Designing a minibinder against a bacterial DinB family protein

Histidine is the signature residue of this site on a bacterial DinB family protein, recurring along its helices near methionines and aromatic side chains. The binder is an 82-residue miniprotein. All structures and outcomes here are computed predictions, untested by experiment.

Target: MYSNMQEFVEGYGWESGVTASLLDNLTQESLSVKKADGHNTLGELAYHIATAPAMMMREIKWDMPERGWAPTGEVNLEELRANYRADVEAIKAKAATLSEDELNEVHHVFGMMDWQAKQMFGALVCHEIHHRGQLSVLMRQAGLVVPSIYGPNYEETQEYLKQMQQG

Starting binder: GETRVFDHDDDELEELLKYLGDDYEYLKDALDLANDNDDIKIKASLIPQKPGYYALPVFVSYDDDDSNYPFLIMDPIKLDDN

The predicted pose of the binder on its target:
Amino acid sequence: MYSNMQEFVEGYGWESGVTASLLDNLTQESLSVKKADGHNTLGELAYHIATAPAMMMREIKWDMPERGWAPTGEVNLEELRANYRADVEAIKAKAATLSEDELNEVHHVFGMMDWQAKQMFGALVCHEIHHRGQLSVLMRQAGLVVPSIYGPNYEETQEYLKQMQQG
Amino acid sequence: GETRVFDHDDDELEELLKYLGDDYEYLKDALDLANDNDDIKIKASLIPQKPGYYALPVFVSYDDDDSNYPFLIMDPIKLDDN
């Protein structure tokens, strides 16, 4: 995914900014929406997306808060957004300081895999993008606006098409 | 509790995967294919967080080289029984 840590810091900065914009558009009343029984609610999915960075970096022994992979109670959106942003900044700052030896150090992760630390950065971004796709669909099903991700969103596209028809 | 590790040969794996909702639909086909094809592997780890709450990271690989395999799915689950 990334050739070096500078590319990771810049790329993760972009991706996490997009994810943060989705979290910002959530509402407390929307968090109980789910696709079907047995599926994660919007709140459960948002919590997992927001806390996974800290939990994943803990697998390679970084000193990140132990936030858990899933909520055990009501999700507080203000706290979730703030914690996500703080964790992103901490990850980017530490990633910028890593030596080659630290990147190549092997860790036993998730109870089953031996990874070099450098493998976690691609996994972090891929995991977030995957679940963010799920989040965007469920947000639309809940009646929320999904902001721009890699291009114009639905609302921006409709405005653009309307302008083209006027030309 | 303790972390339990599963692979595609473990009968329990599919029952755990059903807790993954949308991601189960992708993993069901991968699991069936892994049972018929030695080049496809599935591993999962059931990691206790708190009573009744677990992380269930699932990895799917095409060729035995785990060192470069991107992590695909890492969903949390709640189980009714411990």

Each step makes substitutions in the parent, the best design so far, and is compared with it.

Step 1. Are p.Met74Glu and p.Pro76Met together a predicted gain, loss or wash? Result: A loss; the parent stays. In the binder's fourth strand, Met74 lies against target Met56, Trp69, Phe110 and His127, and Pro76 against target His48 and Ala70. The variant cannot be placed reliably. Burying a charge in this largely nonpolar pocket is a plausible cause, though neither substitution is tested alone.

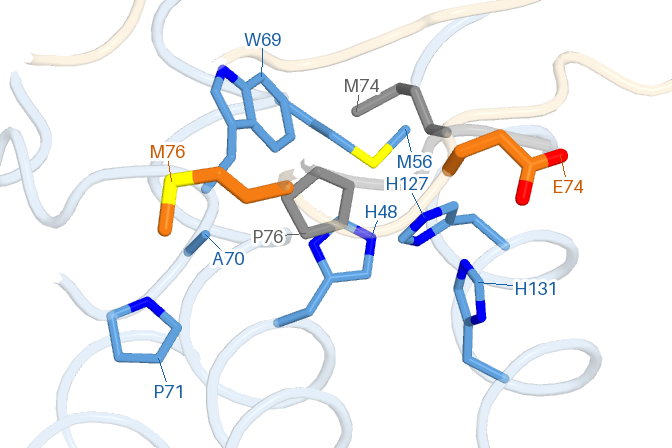
p.Met74Glu and p.Pro76Met overlaid on the parent's pose near target His48, Met56 and Trp69, with old side chains gray, new ones orange and target residues blue. Throughout, dashed lines are the polar contacts of just the one model drawn; the discussion ignores those that don't recur across predictions.

Step 2. Should p.Asp23Ala go into affinity maturation? Result: No; it is predicted to undermine binding. Asp23, in the binder's second helix, hydrogen-bonds to target His130 and Gln134. Alanine's methyl group cannot, which may explain why the binder's position becomes uncertain.

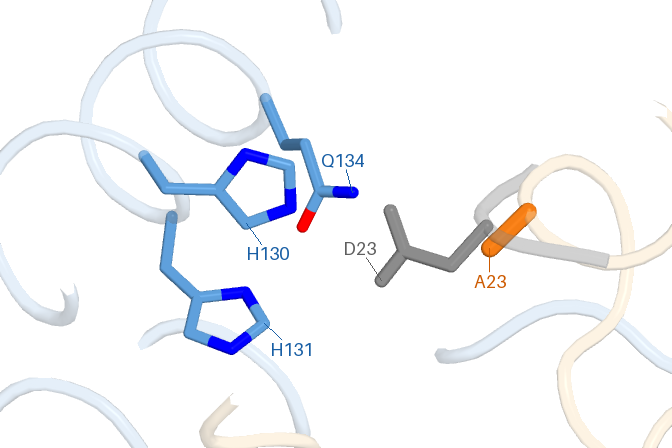
p.Asp23Ala overlaid on the parent's pose near target His130, His131 and Gln134.

Step 3. What does p.Gln49Leu do to the modelled interaction? Result: It loosens it, and is dropped. Gln49, in the binder's second strand, rests against target Trp69. Leucine might seem a natural partner for tryptophan, yet no dependable arrangement emerges, hinting that the polar amide matters.

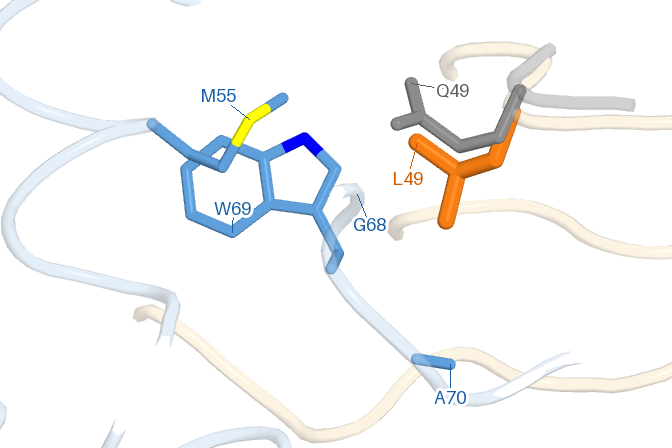
p.Gln49Leu overlaid on the parent's pose near target Gly68, Trp69 and Ala70.

Step 4. True or false: p.Asp23Pro with p.Ile73Leu would favor binding? Result: False; the pair is predicted to disfavor it, and the parent stays. Binder Ile73, in the fourth strand, only grazes target His130 beforehand, and the variant's docking is unresolved. Like alanine, proline lacks Asp23's hydrogen-bonding group, which could suffice to explain the loss.

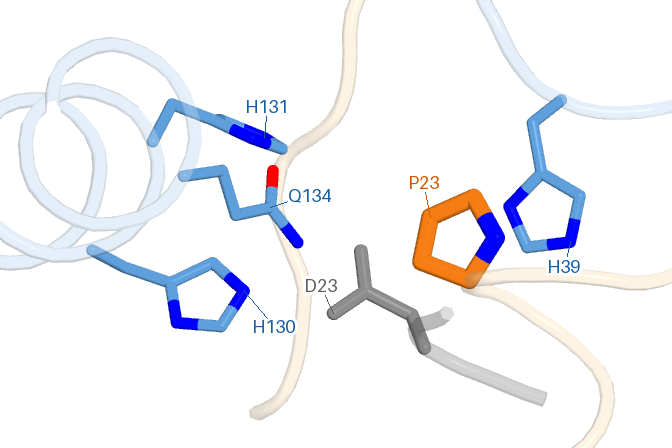
p.Asp23Pro overlaid on the parent's pose near target His39, His130 and Gln134.

Step 5. Are p.Tyr53Ile and p.Pro57Ala bad news for binding? Result: No, they are very good news in the prediction, and make the new parent. Both sit in the binder's third strand. Ile53 keeps tyrosine's contact with target Thr72, while Ala57 only brushes target Met112, where proline met both it and Phe110. Binder Gln49 trades packing on target Trp69 for contact with Gly68 and a hydrogen bond to Ala70's backbone. Binder Ile73 settles against target His130, and binder Phe59 leaves target Phe110 and Met112. Removing proline may let the strand sit better.

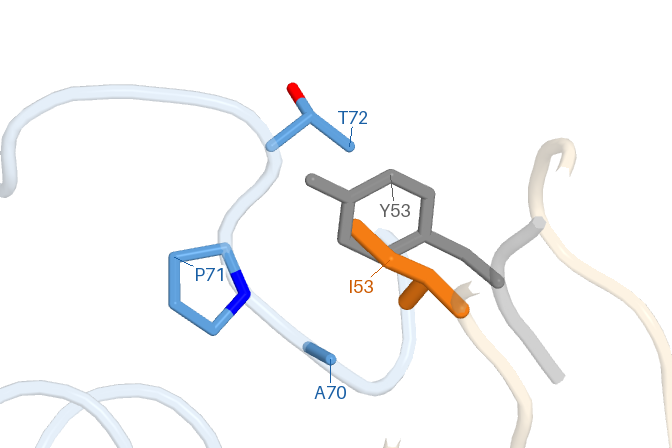
p.Tyr53Ile beside target Ala70, Pro71 and Thr72.

Step 6. Good or bad for predicted binding: p.Lys50Glu with p.Met74Ile? Result: Good; both are carried forward. Glu50, in the binder's second strand, touches target Thr72 as lysine did. Binder Ile74 keeps the backbone hydrogen bonds that this parent makes to target His48, His127 and His131, and adds packing against Met56 and His127. Binder Ala57 also reaches target Phe110. Branched, strand-favoring isoleucine may fill the pocket better, but the substitutions share the credit.

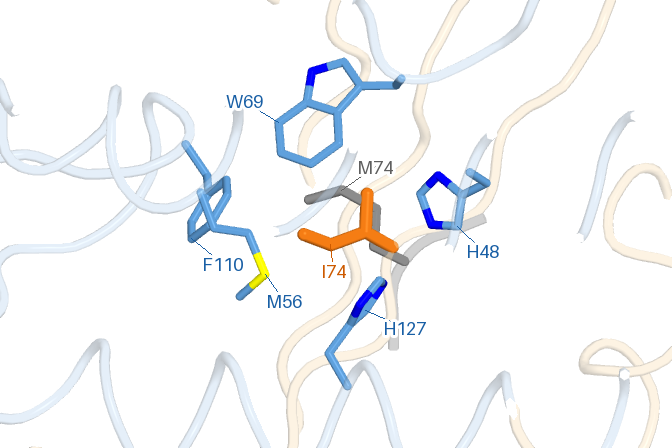
p.Met74Ile among target His48, Met56, Trp69, Phe110 and His127.

Step 7. Is p.Ile53Tyr a predicted gain, loss or wash? Result: A wash, so the parent keeps Ile53. Either side chain rests on target Thr72, and a new contact between binder Pro70 and target Cys126 brings no evident benefit. This reversal suggests that p.Pro57Ala drove step 5, although the background has since changed.

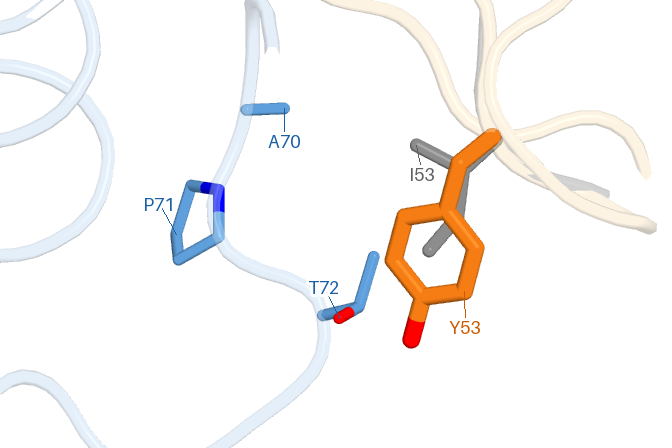
p.Ile53Tyr beside target Ala70, Pro71 and Thr72.

Step 8. Should p.Glu50Gly and p.Val58Ser go into affinity maturation? Result: No; together they are expected to weaken binding. Binder Gly50 nearly loses touch with target Thr72, while third-strand position 58 skims target Met112 either way. Binder Asp23 abandons its hydrogen bonds to target His130 and Gln134 for His39 and Lys35, and binder Asp22 loses its salt bridge to that lysine. Both new residues favor strands less, so the sheet may shift.

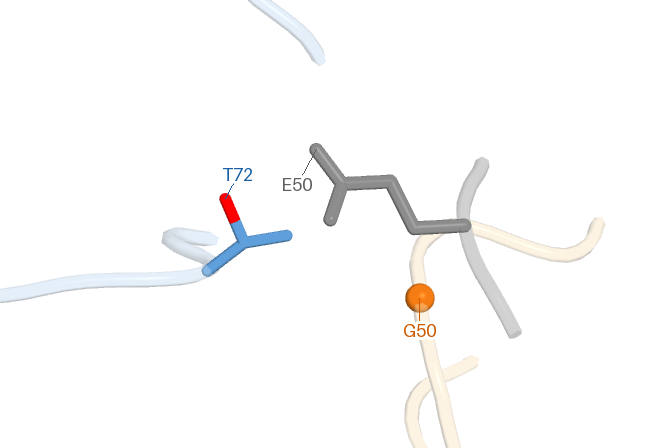
p.Glu50Gly beside target Thr72.

Step 9. What do p.Gly21Ser and p.Phe59Tyr do to the modelled interaction? Result: They loosen it greatly, and are dropped. Ser21, in a binder loop, presses on target His39, which glycine scarcely reached. Third-strand Tyr59 adds target Met112 to phenylalanine's partners, Met113 and Trp115. However, binder Gln49 loses its hydrogen bond to target Ala70, and binder Ile53 leaves target Thr72. The local gains may come at the cost of fit elsewhere.

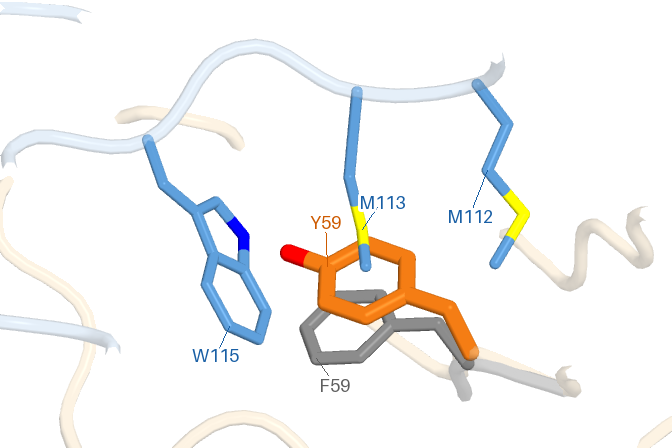
p.Phe59Tyr beside target Met112, Met113 and Trp115.

Step 10. True or false: p.Asp22Glu with p.Ser45Ile would favor binding? Result: False; predicted binding is far worse, and the parent stays. In the parent, loop residue Asp22 forms a salt bridge with target Lys35, and second-strand Ser45 hydrogen-bonds to target Phe110's backbone beside Met112. The variant finds no convincing placement. Glutamate keeps the charge but is longer, and isoleucine replaces a hydroxyl with bulk; either could be responsible.

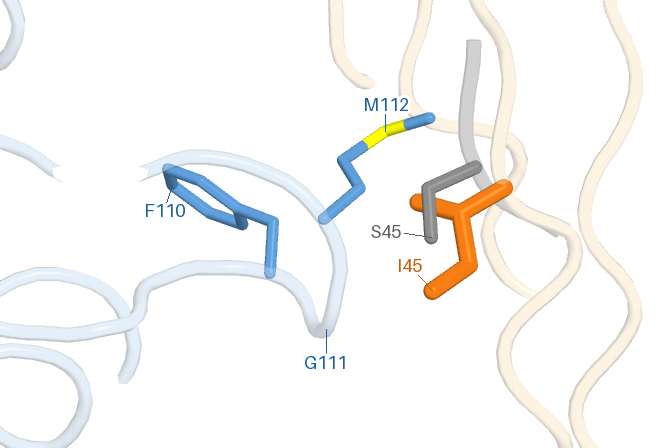
p.Ser45Ile overlaid on the parent's pose near target Phe110, Gly111 and Met112.

Step 11. Is p.Leu20Ala bad news for binding? Result: No, the prediction is good news, and this becomes the parent. Position 20, in the binder's first helix, makes no lasting contact with the target before or after, so contacts do not explain the gain. Small, helix-favoring alanine may help the fold just ahead of binder Asp22 and Asp23.

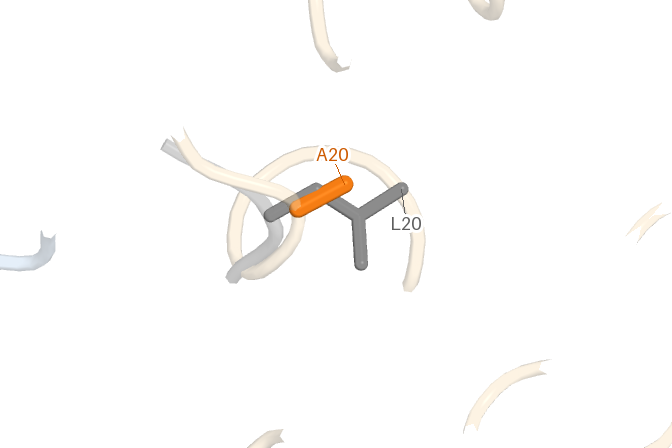
p.Leu20Ala, with no target residue close enough to be drawn.

Step 12. Good or bad for predicted binding: p.Phe59Trp with p.Lys78Arg? Result: Neither, and the parent stays. Binder Trp59 keeps target Met113 but loses Trp115. Arg78, in the binder's fourth strand, preserves lysine's salt bridge to target Glu44 and adds a hydrogen bond to target Pro71's backbone. The effects may cancel, or both may be small.

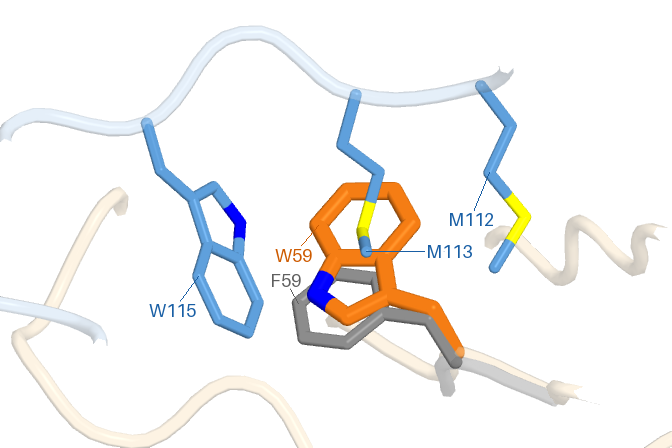
p.Phe59Trp beside target Met112, Met113 and Trp115.

Step 13. Are p.Gln49Asn and p.Ile53Phe a predicted gain, loss or wash? Result: A loss; neither is kept. Like glutamine, binder Asn49 touches target Gly68 and hydrogen-bonds to the backbone of Trp69 and Ala70, while binder Phe53 still meets target Thr72. These unchanged contacts offer no explanation. Since tyrosine is tolerated at 53, the shorter amide is the likelier suspect.

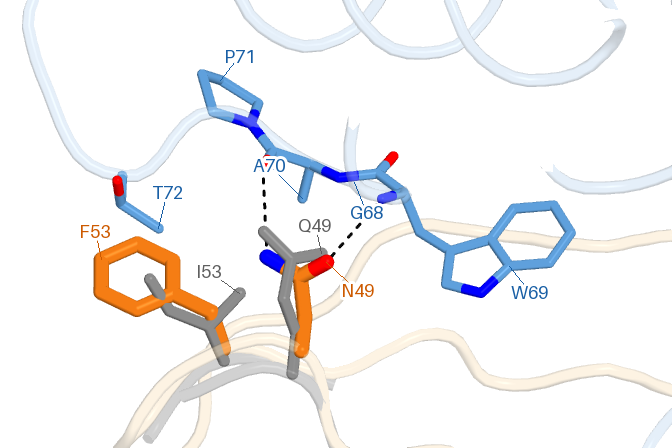
p.Gln49Asn and p.Ile53Phe along target Gly68 through Thr72.

Step 14. Should p.Leu72Asn go into affinity maturation? Result: No; it is predicted to undermine binding. Leu72, in the binder's fourth strand, nestles against target Phe110 and Trp115. Asparagine makes only glancing contact with target Met56, Trp115 and Ala123, probably because a small polar group suits this greasy patch poorly.

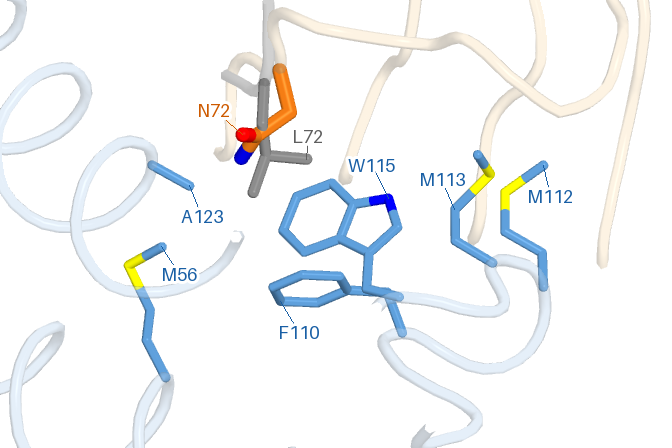
p.Leu72Asn among target Met56, Phe110, Trp115 and Ala123.

Step 15. What do p.Asp23Glu and p.Ser45Pro do to the modelled interaction? Result: They loosen it severely, and the parent stays. Binder Asp23's bonds to target His130 and Gln134 and binder Ser45's bond to target Phe110 are both at stake, and the variant has no reliable docking. Glutamate may overreach, while proline lacks a hydroxyl and can disrupt a strand.

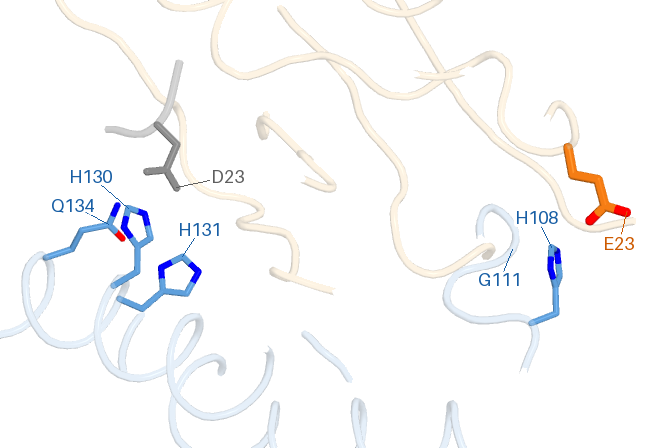
p.Asp23Glu overlaid on the parent's pose near target His130, His131 and Gln134.

Step 16. True or false: p.Ile73His would favor binding? Result: False; it is predicted to disfavor it strongly, and is dropped. Binder Ile73 leans on target His130, whereas histidine finds no steady partner. Binder Asp23 loses its bond to target Gln134 and binder Ile53 leaves target Thr72, apparently outweighing a new hydrogen bond from binder Asp75 to target Asn40. A nonpolar side chain here may steady the wider interface.

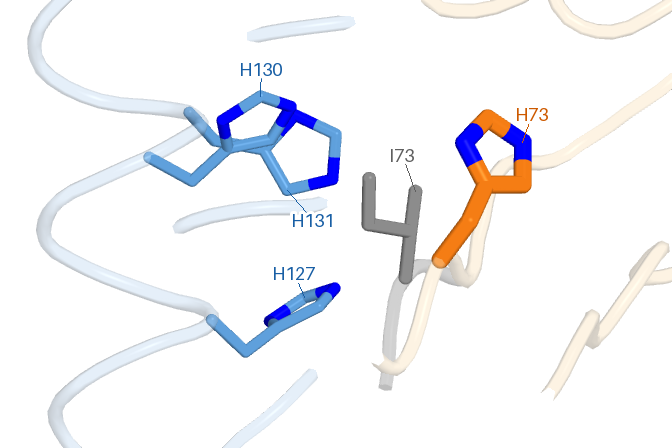
p.Ile73His near target His127, His130 and His131.

The best design overall comes from step 11 and carries p.Leu20Ala, p.Lys50Glu, p.Tyr53Ile, p.Pro57Ala and p.Met74Ile. It is predicted to bind far better than the start, with a confidently modelled interface.

Final binder: GETRVFDHDDDELEELLKYAGDDYEYLKDALDLANDNDDIKIKASLIPQEPGIYALAVFVSYDDDDSNYPFLIIDPIKLDDN

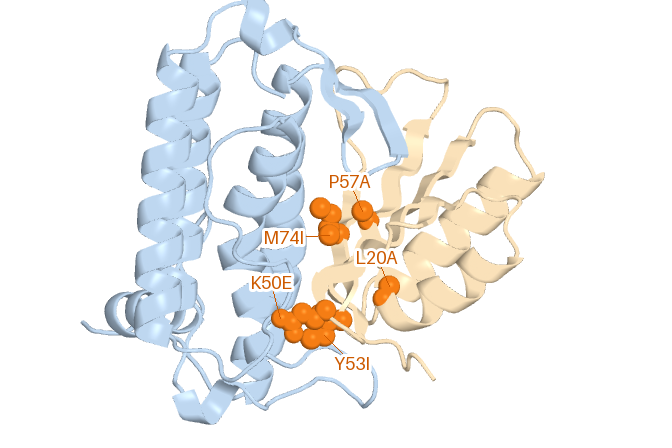
The whole final complex, with the target pale blue, the binder pale orange and side chains that differ from the start as orange spheres.

What does this target want from a binder? The predictions favor a nonpolar fourth strand: Leu72 against target Phe110 and Trp115, Ile73 against His130, and Ile74 in the pocket of Met56, Trp69 and Phe110, its backbone bonded to the target's histidines. Around it, they favor binder Asp23 for target His130 and Gln134, and binder Gln49 for the backbone of target Trp69 and Ala70. The favored design also has a small residue at 20 and 57, an aromatic at 59, the Ser45 hydroxyl, and salt bridges from binder Asp22 and Lys78 to target Lys35 and Glu44. Binder position 53 accepts isoleucine or tyrosine. The predictions argue against polar side chains at binder positions 72 to 74 and against replacing Asp23, Ser45 or Gln49, although the evidence at 45 and 74 comes only from paired substitutions.